Client: The target is barstar from Catenulispora: MTALAHVLGETGPGVHIWNSDRSAAEIRAEAAEIGWRCVVVDCSRVHDKPQFLEECERSYRFPAYFGHNWDALADCLADLQWLPPPTPGSGGGILTVVEDSNTFAFADLDAYSIALEVWEEAAEAWRRIGVPFTVLLRPGE

The starting binder is a nanobody, numbered sequentially: QLQLVESGGGLVQAGGSMRLSCAASRNFDSNFVGWHRQAPGKQRELVAKIYYGETIYADSVKGRFTISRDNTKNTVYLQMNSLKVEDTAVYYCAALLDSNGRAYWGQGTQVTVSS

Folding the sequences together gives this model.
């Protein structure tokens, strides 16, 4: 079983596919051990843009001012000040694990495409200040 | 990288037929291919998709449009019959690539249905 630290080193920042049979709880625990903040976005019941934005609001704990649109999502993902930061000096970053990403993709490919672009933009914003921002897509078997 | 290129669009009179083609630059494994369209001032909407071999259509085109795929030619087709002025839009081919989980979109082809 490949250690999470190795996976993150191999993929680098940005959005990547990751097929693993580890539970979300196991992944969250591994991330904490290596100084990464882990957010799990569960797409198993996500079928359109509004549902995706609601799931992100819940998963990332967005503040009440979240505007429920793509621009608001991009702004909040580049901020995340309401979450504990990655452990200083650990080389850690921000990890998002997307469960059942194919459920979302199959239901609304256009919204799915935009969501991935927004995540890539967030990764670039965090890269500029030296923080890795990685999204691992778990399609669902 | 996978590239999708649509062709076959143009001007057609209402009641007419037209076939769109979407050529892929290489073989690819995808359990999801489809056609979307965007009329002026509107959001892009699904027209038809092949999802694990099953064809699914928007209600507005059901019975008039047929999606098909020829894996030997790496091409996806949309046969459009009984065209209406409301079908006027830019038509986009799309696919979800299984290996990286990303969606790929063509540049679109204009379909204009005149009365």
């Amino acid at each position: 079983m490949t250690a999470l630290a190795h996976v993150l080193g191999e993929t680098g920042p940005g959005v990547h596919i990751w097929n693993s049979d580890r539970s979300a709880a196991e992944i969250r625990a591994e991330a904490a051990e290596i100084g990464w903040r882990c957010v799990v976005v569960d797409c198993s019941r996500v079928h359109d843009k509004p549902q995706f934005l609601e799931e992100c609001e819940r998963s990332y704990r967005f503040p009440a001012y979240f505007g429920h649109n793509w621009d608001a999502l991009a702004d909040c993902l580049a901020d995340l000040q309401w979450l504990p930061p990655p452990t200083p000096g650990s080389g850690g970053g921000i990890l998002t694990v997307v469960e059942d990403s194919n459920t979302f993709a199959f239901a609304d490919l256009d919204a799915y495409s935009i969501a991935l672009e927004v995540w890539e933009e967030a990764a670039e914003a965090w890269r500029r200040i030296g923080v890795p921002f990685t999204v691992l897509l778990r399609p669902g078997e | 990288q996978l590239q999708l290129v649509e062709s076959g669009g143009g001007l057609v009179q209402a009641g007419g037929s037209m076939r769109l083609s979407c050529a892929a630059s290489r073989n690819f494994d995808s359990n999801f291919v489809g056609w979307h369209r965007q009329a002026p001032g509107k959001q892009r909407e699904l027209v038809a998709k092949i999802y694990y071999g099953e064809t699914i259509y928007a209600d507005s085109v059901k019975g008039r449009f047929t999606i098909s795929r020829d894996n030997t030619k790496n091409t996806v087709y949309l046969q459009m019959n009984s065209l209406k002025v409301e079908d006027t839009a830019v038509y986009y081919c799309a696919a979800l690539l299984d290996s990286n989980g990303r969606a790929y979109w063509g540049q679109g082809t204009q379909v204009t249905v005149s009365s």

Consultant: All structures and binding outcomes here are computed, and none has been checked by experiment.

Client: In the binder, Tyr52 of CDR2 rests on target Phe106, and Asp98 of CDR3 grazes target Ile17. Would Tyr52 to Asn with Asp98 to Ser strengthen the grip?

Consultant: Yes, predicted binding strengthens. Asn52 has no stable contact and Ser98 still grazes Ile17, while binder Asn31 now meets Phe106. Neither substitution can be credited alone. Both carry forward in the template, the best design so far.

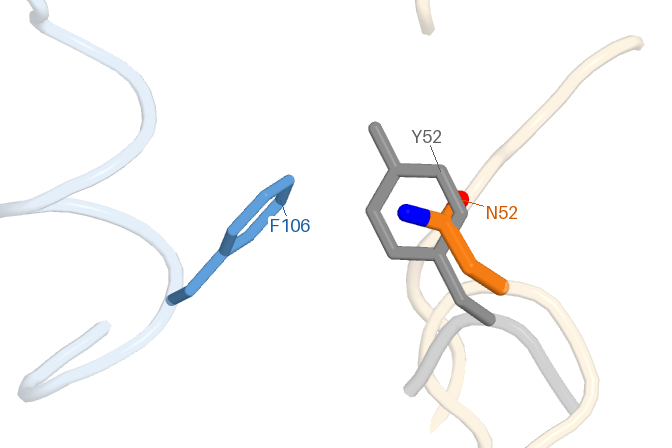
Tyr52 to Asn beside target Phe106, with the old side chain gray, the new one orange and the target blue. The close-ups each come from a single predicted structure, whose polar contacts are dashed; the text follows the consensus of the predictions, so the two can differ.

Client: Ala94 in CDR3 just brushes target Leu109. Does Ala94 to Val strengthen the hold?

Consultant: No, predicted binding gets far weaker. Valine presses against Leu109, but binder Leu96 loses target Ala105. The branched side chain may crowd an already close fit.

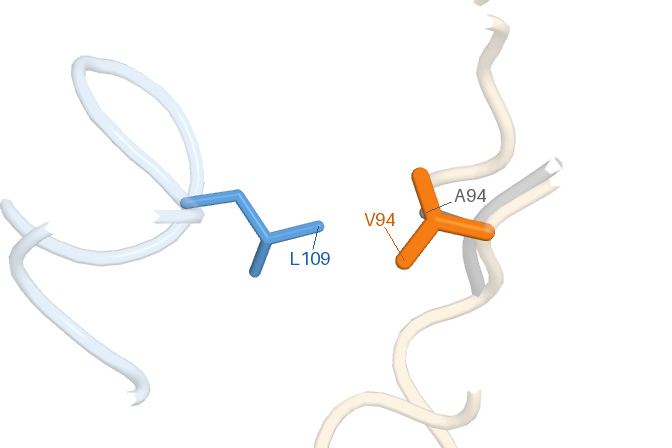
Ala94 to Val beside target Leu109.

Client: Lys49 in CDR2 hydrogen-bonds to the backbone of target Phe106. Arg102 in CDR3 bonds to the target's Val15 backbone and forms a salt bridge with its Glu120. Is a mutant with Lys49 to Met and Arg102 to Tyr stronger or weaker than the template?

Consultant: Far weaker, as modelled. Met49 lies against Phe106, while Tyr102 contacts target Val15, Leu116 and Glu120, hydrogen-bonding to the last. Binder Asn31 and Leu96 lose Phe106. The new packing probably cannot replace two backbone bonds and a charge pair, though each substitution's share is unknown.

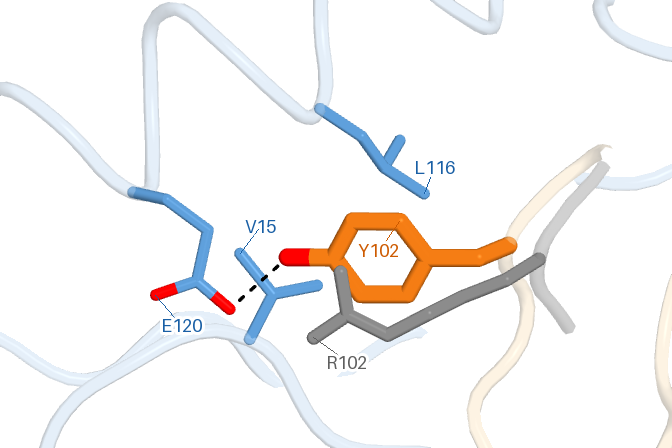
Arg102 to Tyr with target Val15, Leu116 and Glu120.

Client: Asn100 in CDR3 lightly touches target Ile17 and Leu137. Asn100 to Tyr: good idea or bad?

Consultant: Bad; predicted binding drops sharply. Tyrosine only grazes Ile17. Target Asp110 gains a hydrogen bond from binder His36 and packing from binder Arg44, but loses binder Trp105. These contacts do not explain so large a drop.

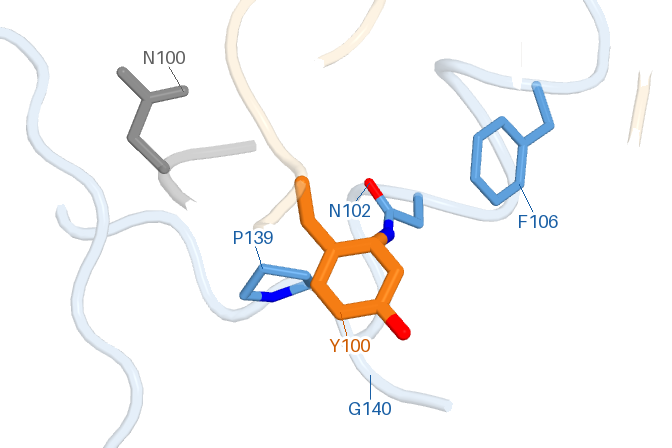
Asn100 to Tyr, with the old binder overlaid on the new pose, and target Asn102, Phe106, Pro139 and Gly140.

Client: The backbone of Gly101 in CDR3 hydrogen-bonds to target Tyr112. How does Gly101 to Val change affinity?

Consultant: It is predicted to lower it greatly. No reliable binding pose emerges. Glycine fits tight spaces and allows backbone angles that valine resists, and this loop may need either property.

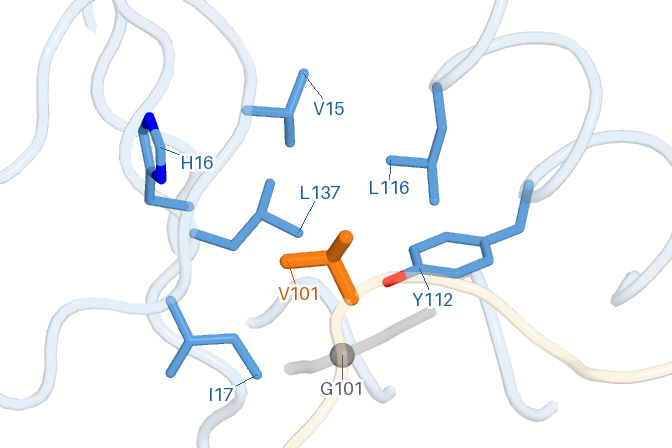
Gly101 to Val with target Val15, His16, Ile17, Tyr112, Leu116 and Leu137.

Client: Phe32 in CDR1 sits against target Phe106 and Leu109, and Ser99 in CDR3 skims target Ile17. With Phe32 to Thr and Ser99 to Arg, how would the binder fare?

Consultant: Far worse than the template, by prediction. The mutant cannot be placed with confidence. Losing an aromatic ring on a hydrophobic patch is a plausible cause, but the bulky, charged arginine could also contribute.

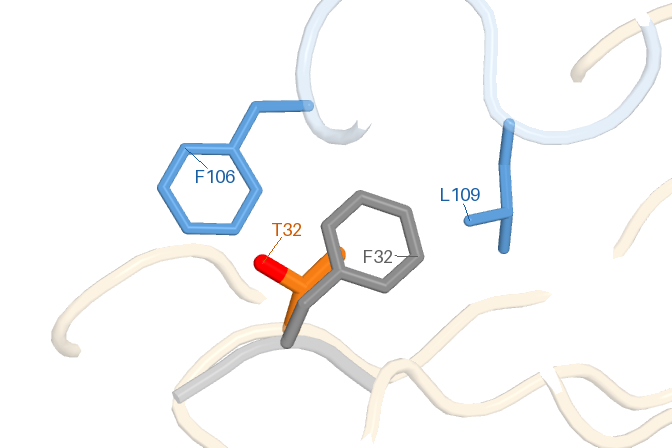
Phe32 to Thr with target Phe106 and Leu109.

Client: Ala103 in CDR3 rests on target Leu109. Would Ala103 to Asn tighten the grip?

Consultant: No, the computed grip weakens greatly. There is no dependable pose to inspect, but a larger, polar side chain probably fits poorly against leucine.

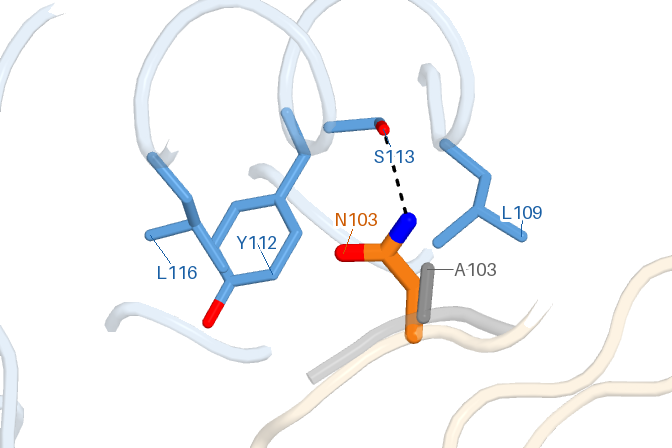
Ala103 to Asn with target Leu109, Tyr112, Ser113 and Leu116.

Client: Tyr51 in CDR2 contacts target Phe106, and binder Arg102 holds target Val15 and Glu120. Does Tyr51 to Trp with Arg102 to Ser improve the hold?

Consultant: No, predicted binding gets much weaker. Trp51 still meets Phe106, but Ser102 merely brushes target Leu116. Losing arginine's backbone bond and salt bridge is the likelier cause, although tryptophan may share the blame.

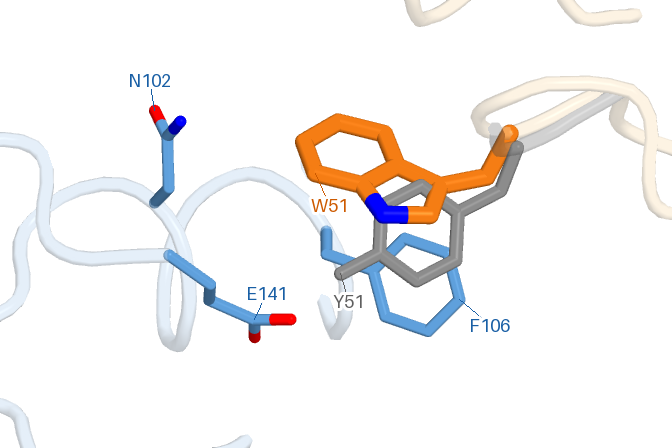
Tyr51 to Trp with target Asn102, Phe106 and Glu141.

Client: Back to binder Phe32, against target Phe106 and Leu109. Does Phe32 to Tyr make a stronger binder or a weaker one?

Consultant: A stronger one in the predictions, and this mutant becomes the template. Tyrosine keeps both contacts, and framework His36 gains a hydrogen bond to target Asp110. The ring preserves the hydrophobic packing, while its hydroxyl may subtly adjust how the binder sits.

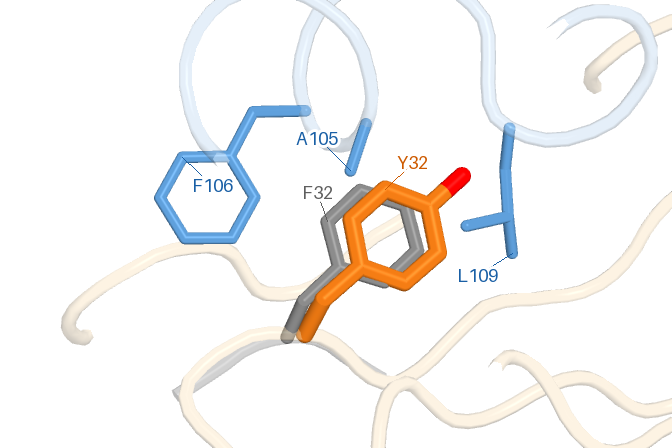
Phe32 to Tyr with target Ala105, Phe106 and Leu109.

Client: Binder Ala94 scarcely reaches target Leu109. Is Ala94 to Phe a good idea or a bad one?

Consultant: Bad; modelled binding falls steeply. Phe94 packs against Leu109, and binder Tyr32, Lys49 and Ile56 gain contacts with target Phe106. However, binder Asn31, His36 and Leu96 lose their links to target Phe106, Asp110 and Ala105, respectively. As with valine, extra bulk here seems to unsettle the surrounding fit.

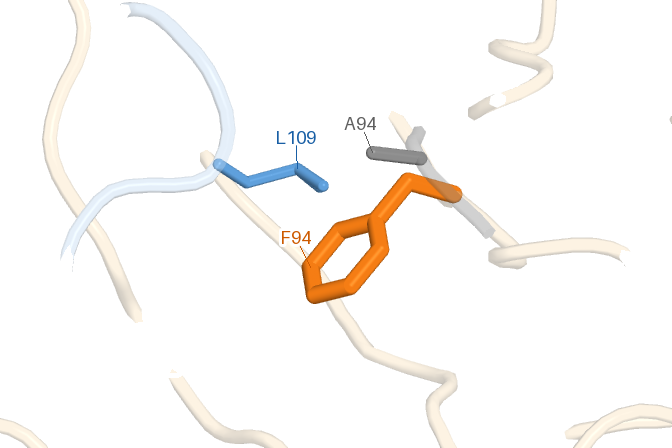
Ala94 to Phe beside target Leu109.

Client: Binder Asn100 grazes target Ile17 and Leu137, and binder Ala103 sits on target Leu109. How does Asn100 to Gln with Ala103 to Leu change affinity?

Consultant: Expected affinity is much lower. Gln100 skims target Ile17, Asn19 and Pro139, while Leu103 reaches target Leu109, Tyr112 and Ser113. The pose shifts, giving binder His36 and Ser98 new contacts but breaking three binder-to-target links: Leu96 to Leu109, Gly101 to Tyr112 and Arg102 to Val15. Leucine may be wedging CDR3 away, though this pair cannot establish that.

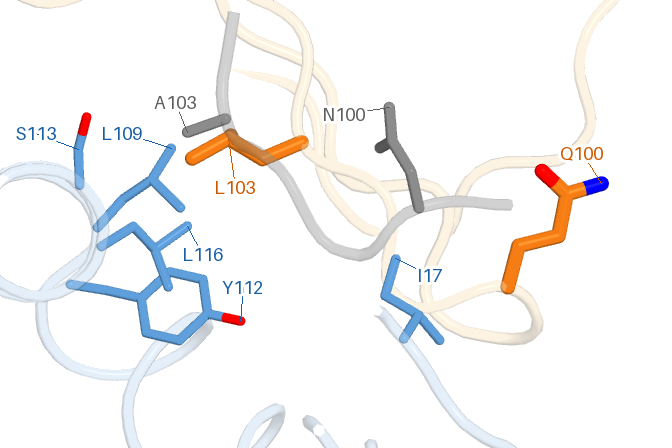
Ala103 to Leu and Asn100 to Gln with target Ile17, Leu109, Tyr112, Ser113 and Leu116.

Client: Binder Tyr51 and Ala103 lie against target Phe106 and Leu109, respectively. Were the binder to carry Tyr51 to Phe and Ala103 to Leu, how would it fare?

Consultant: It is predicted to fare far worse than the template. Phe51 keeps Phe106, Leu103 again reaches the same target residues, and binder His36 and Trp105 gain packing. The same three CDR3 links break, which points toward the shared leucine.

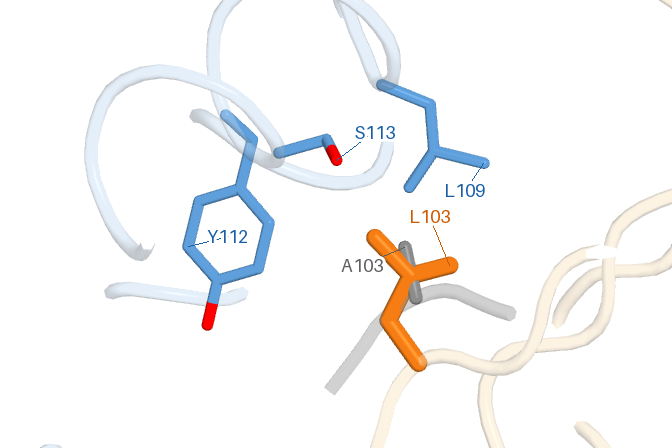
Ala103 to Leu with target Leu109, Tyr112 and Ser113.

Client: Binder Ala94 brushes target Leu109, and binder Ala103 packs against it. Would Ala94 to Val with Ala103 to Leu strengthen the grip?

Consultant: No, the predicted grip is far weaker, and no trustworthy pose appears. Enlarging two side chains that face the same leucine probably leaves it too little room.

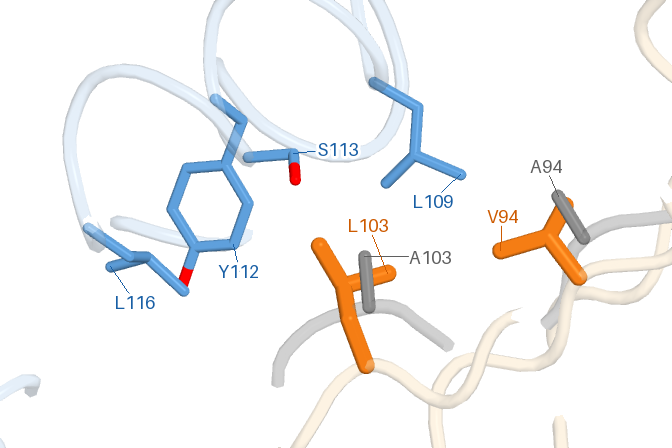
Ala103 to Leu and Ala94 to Val with target Leu109, Tyr112, Ser113 and Leu116.

Client: Binder Tyr51 leans on target Phe106. Does Tyr51 to Val alone strengthen the hold?

Consultant: Yes, predicted binding strengthens, and Val51 joins the template. It still contacts Phe106, so a compact hydrophobic side chain appears sufficient. The contacts do not reveal why it does better.

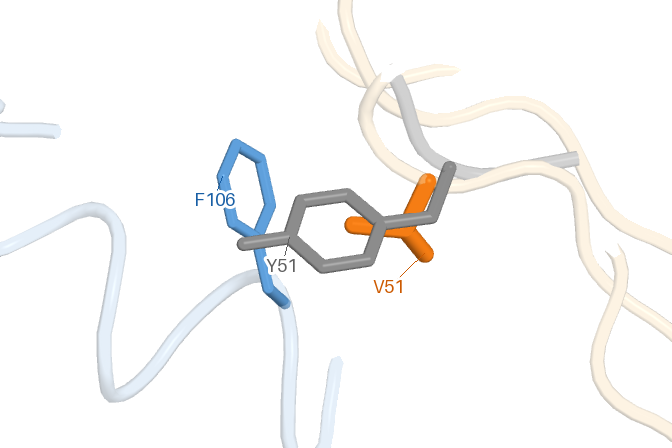
Tyr51 to Val beside target Phe106.

Client: Binder Ala103 still rests on target Leu109. Is the Ala103 to Met mutant stronger or weaker than this template?

Consultant: Much weaker, as computed. Methionine spreads across target Leu109, Tyr112, Ser113 and Leu116, but binder Trp105 loses its hydrogen bond to Ser113. Even a flexible hydrophobic side chain seems too large, consistent with the asparagine and leucine mutants.

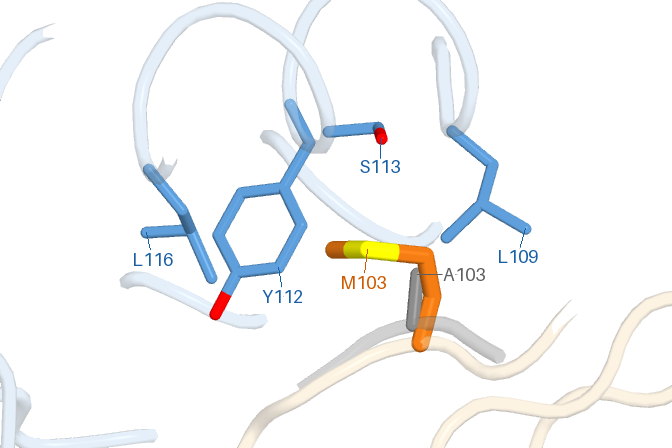
Ala103 to Met with target Leu109, Tyr112, Ser113 and Leu116.

Client: Which design is best overall?

Consultant: The one combining Phe32 to Tyr, Tyr51 to Val, Tyr52 to Asn and Asp98 to Ser. Its predicted binding is far better than the starting design's, and its interface is modelled with confidence.

Its sequence is: QLQLVESGGGLVQAGGSMRLSCAASRNFDSNYVGWHRQAPGKQRELVAKIVNGETIYADSVKGRFTISRDNTKNTVYLQMNSLKVEDTAVYYCAALLSSNGRAYWGQGTQVTVSS

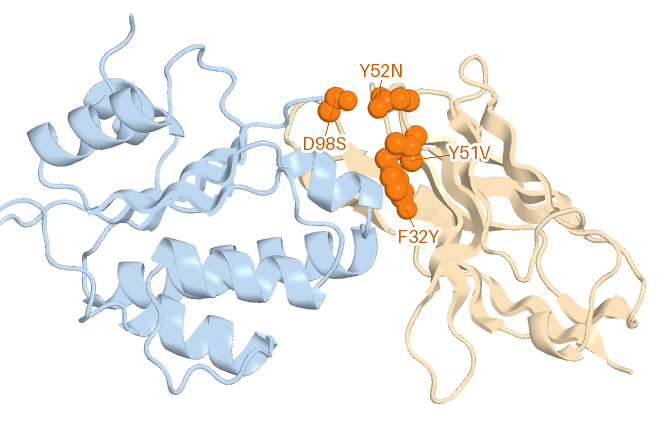
The final complex, with the target pale blue, the binder pale orange and the side chains that differ from the start as orange spheres.

Client: What does this target want from a binder?

Consultant: The predictions favor close hydrophobic packing around the target's helical Phe106 and Leu109. On the binder, aromatic Tyr32 and aliphatic Leu96 cover both, compact Val51 and Asn31 meet Phe106, and framework Trp105 covers Leu109.

Polar links surround that patch. Binder His36 and Arg44 engage target Asp110, binder Lys49 bonds to the target's Phe106 backbone, and binder Trp105 bonds to target Ser113. In CDR3, Gly101 offers its backbone to target Tyr112, and the long, positive Arg102 reaches target Val15 and Glu120. The predictions support keeping Lys49 and Arg102, though neither is substituted alone.

They also favor keeping the binder small at Ala94, Gly101 and Ala103, and avoiding tyrosine at position 100. Larger side chains at 94 and 103 can touch more of the target, yet they cost existing contacts and predicted binding falls sharply.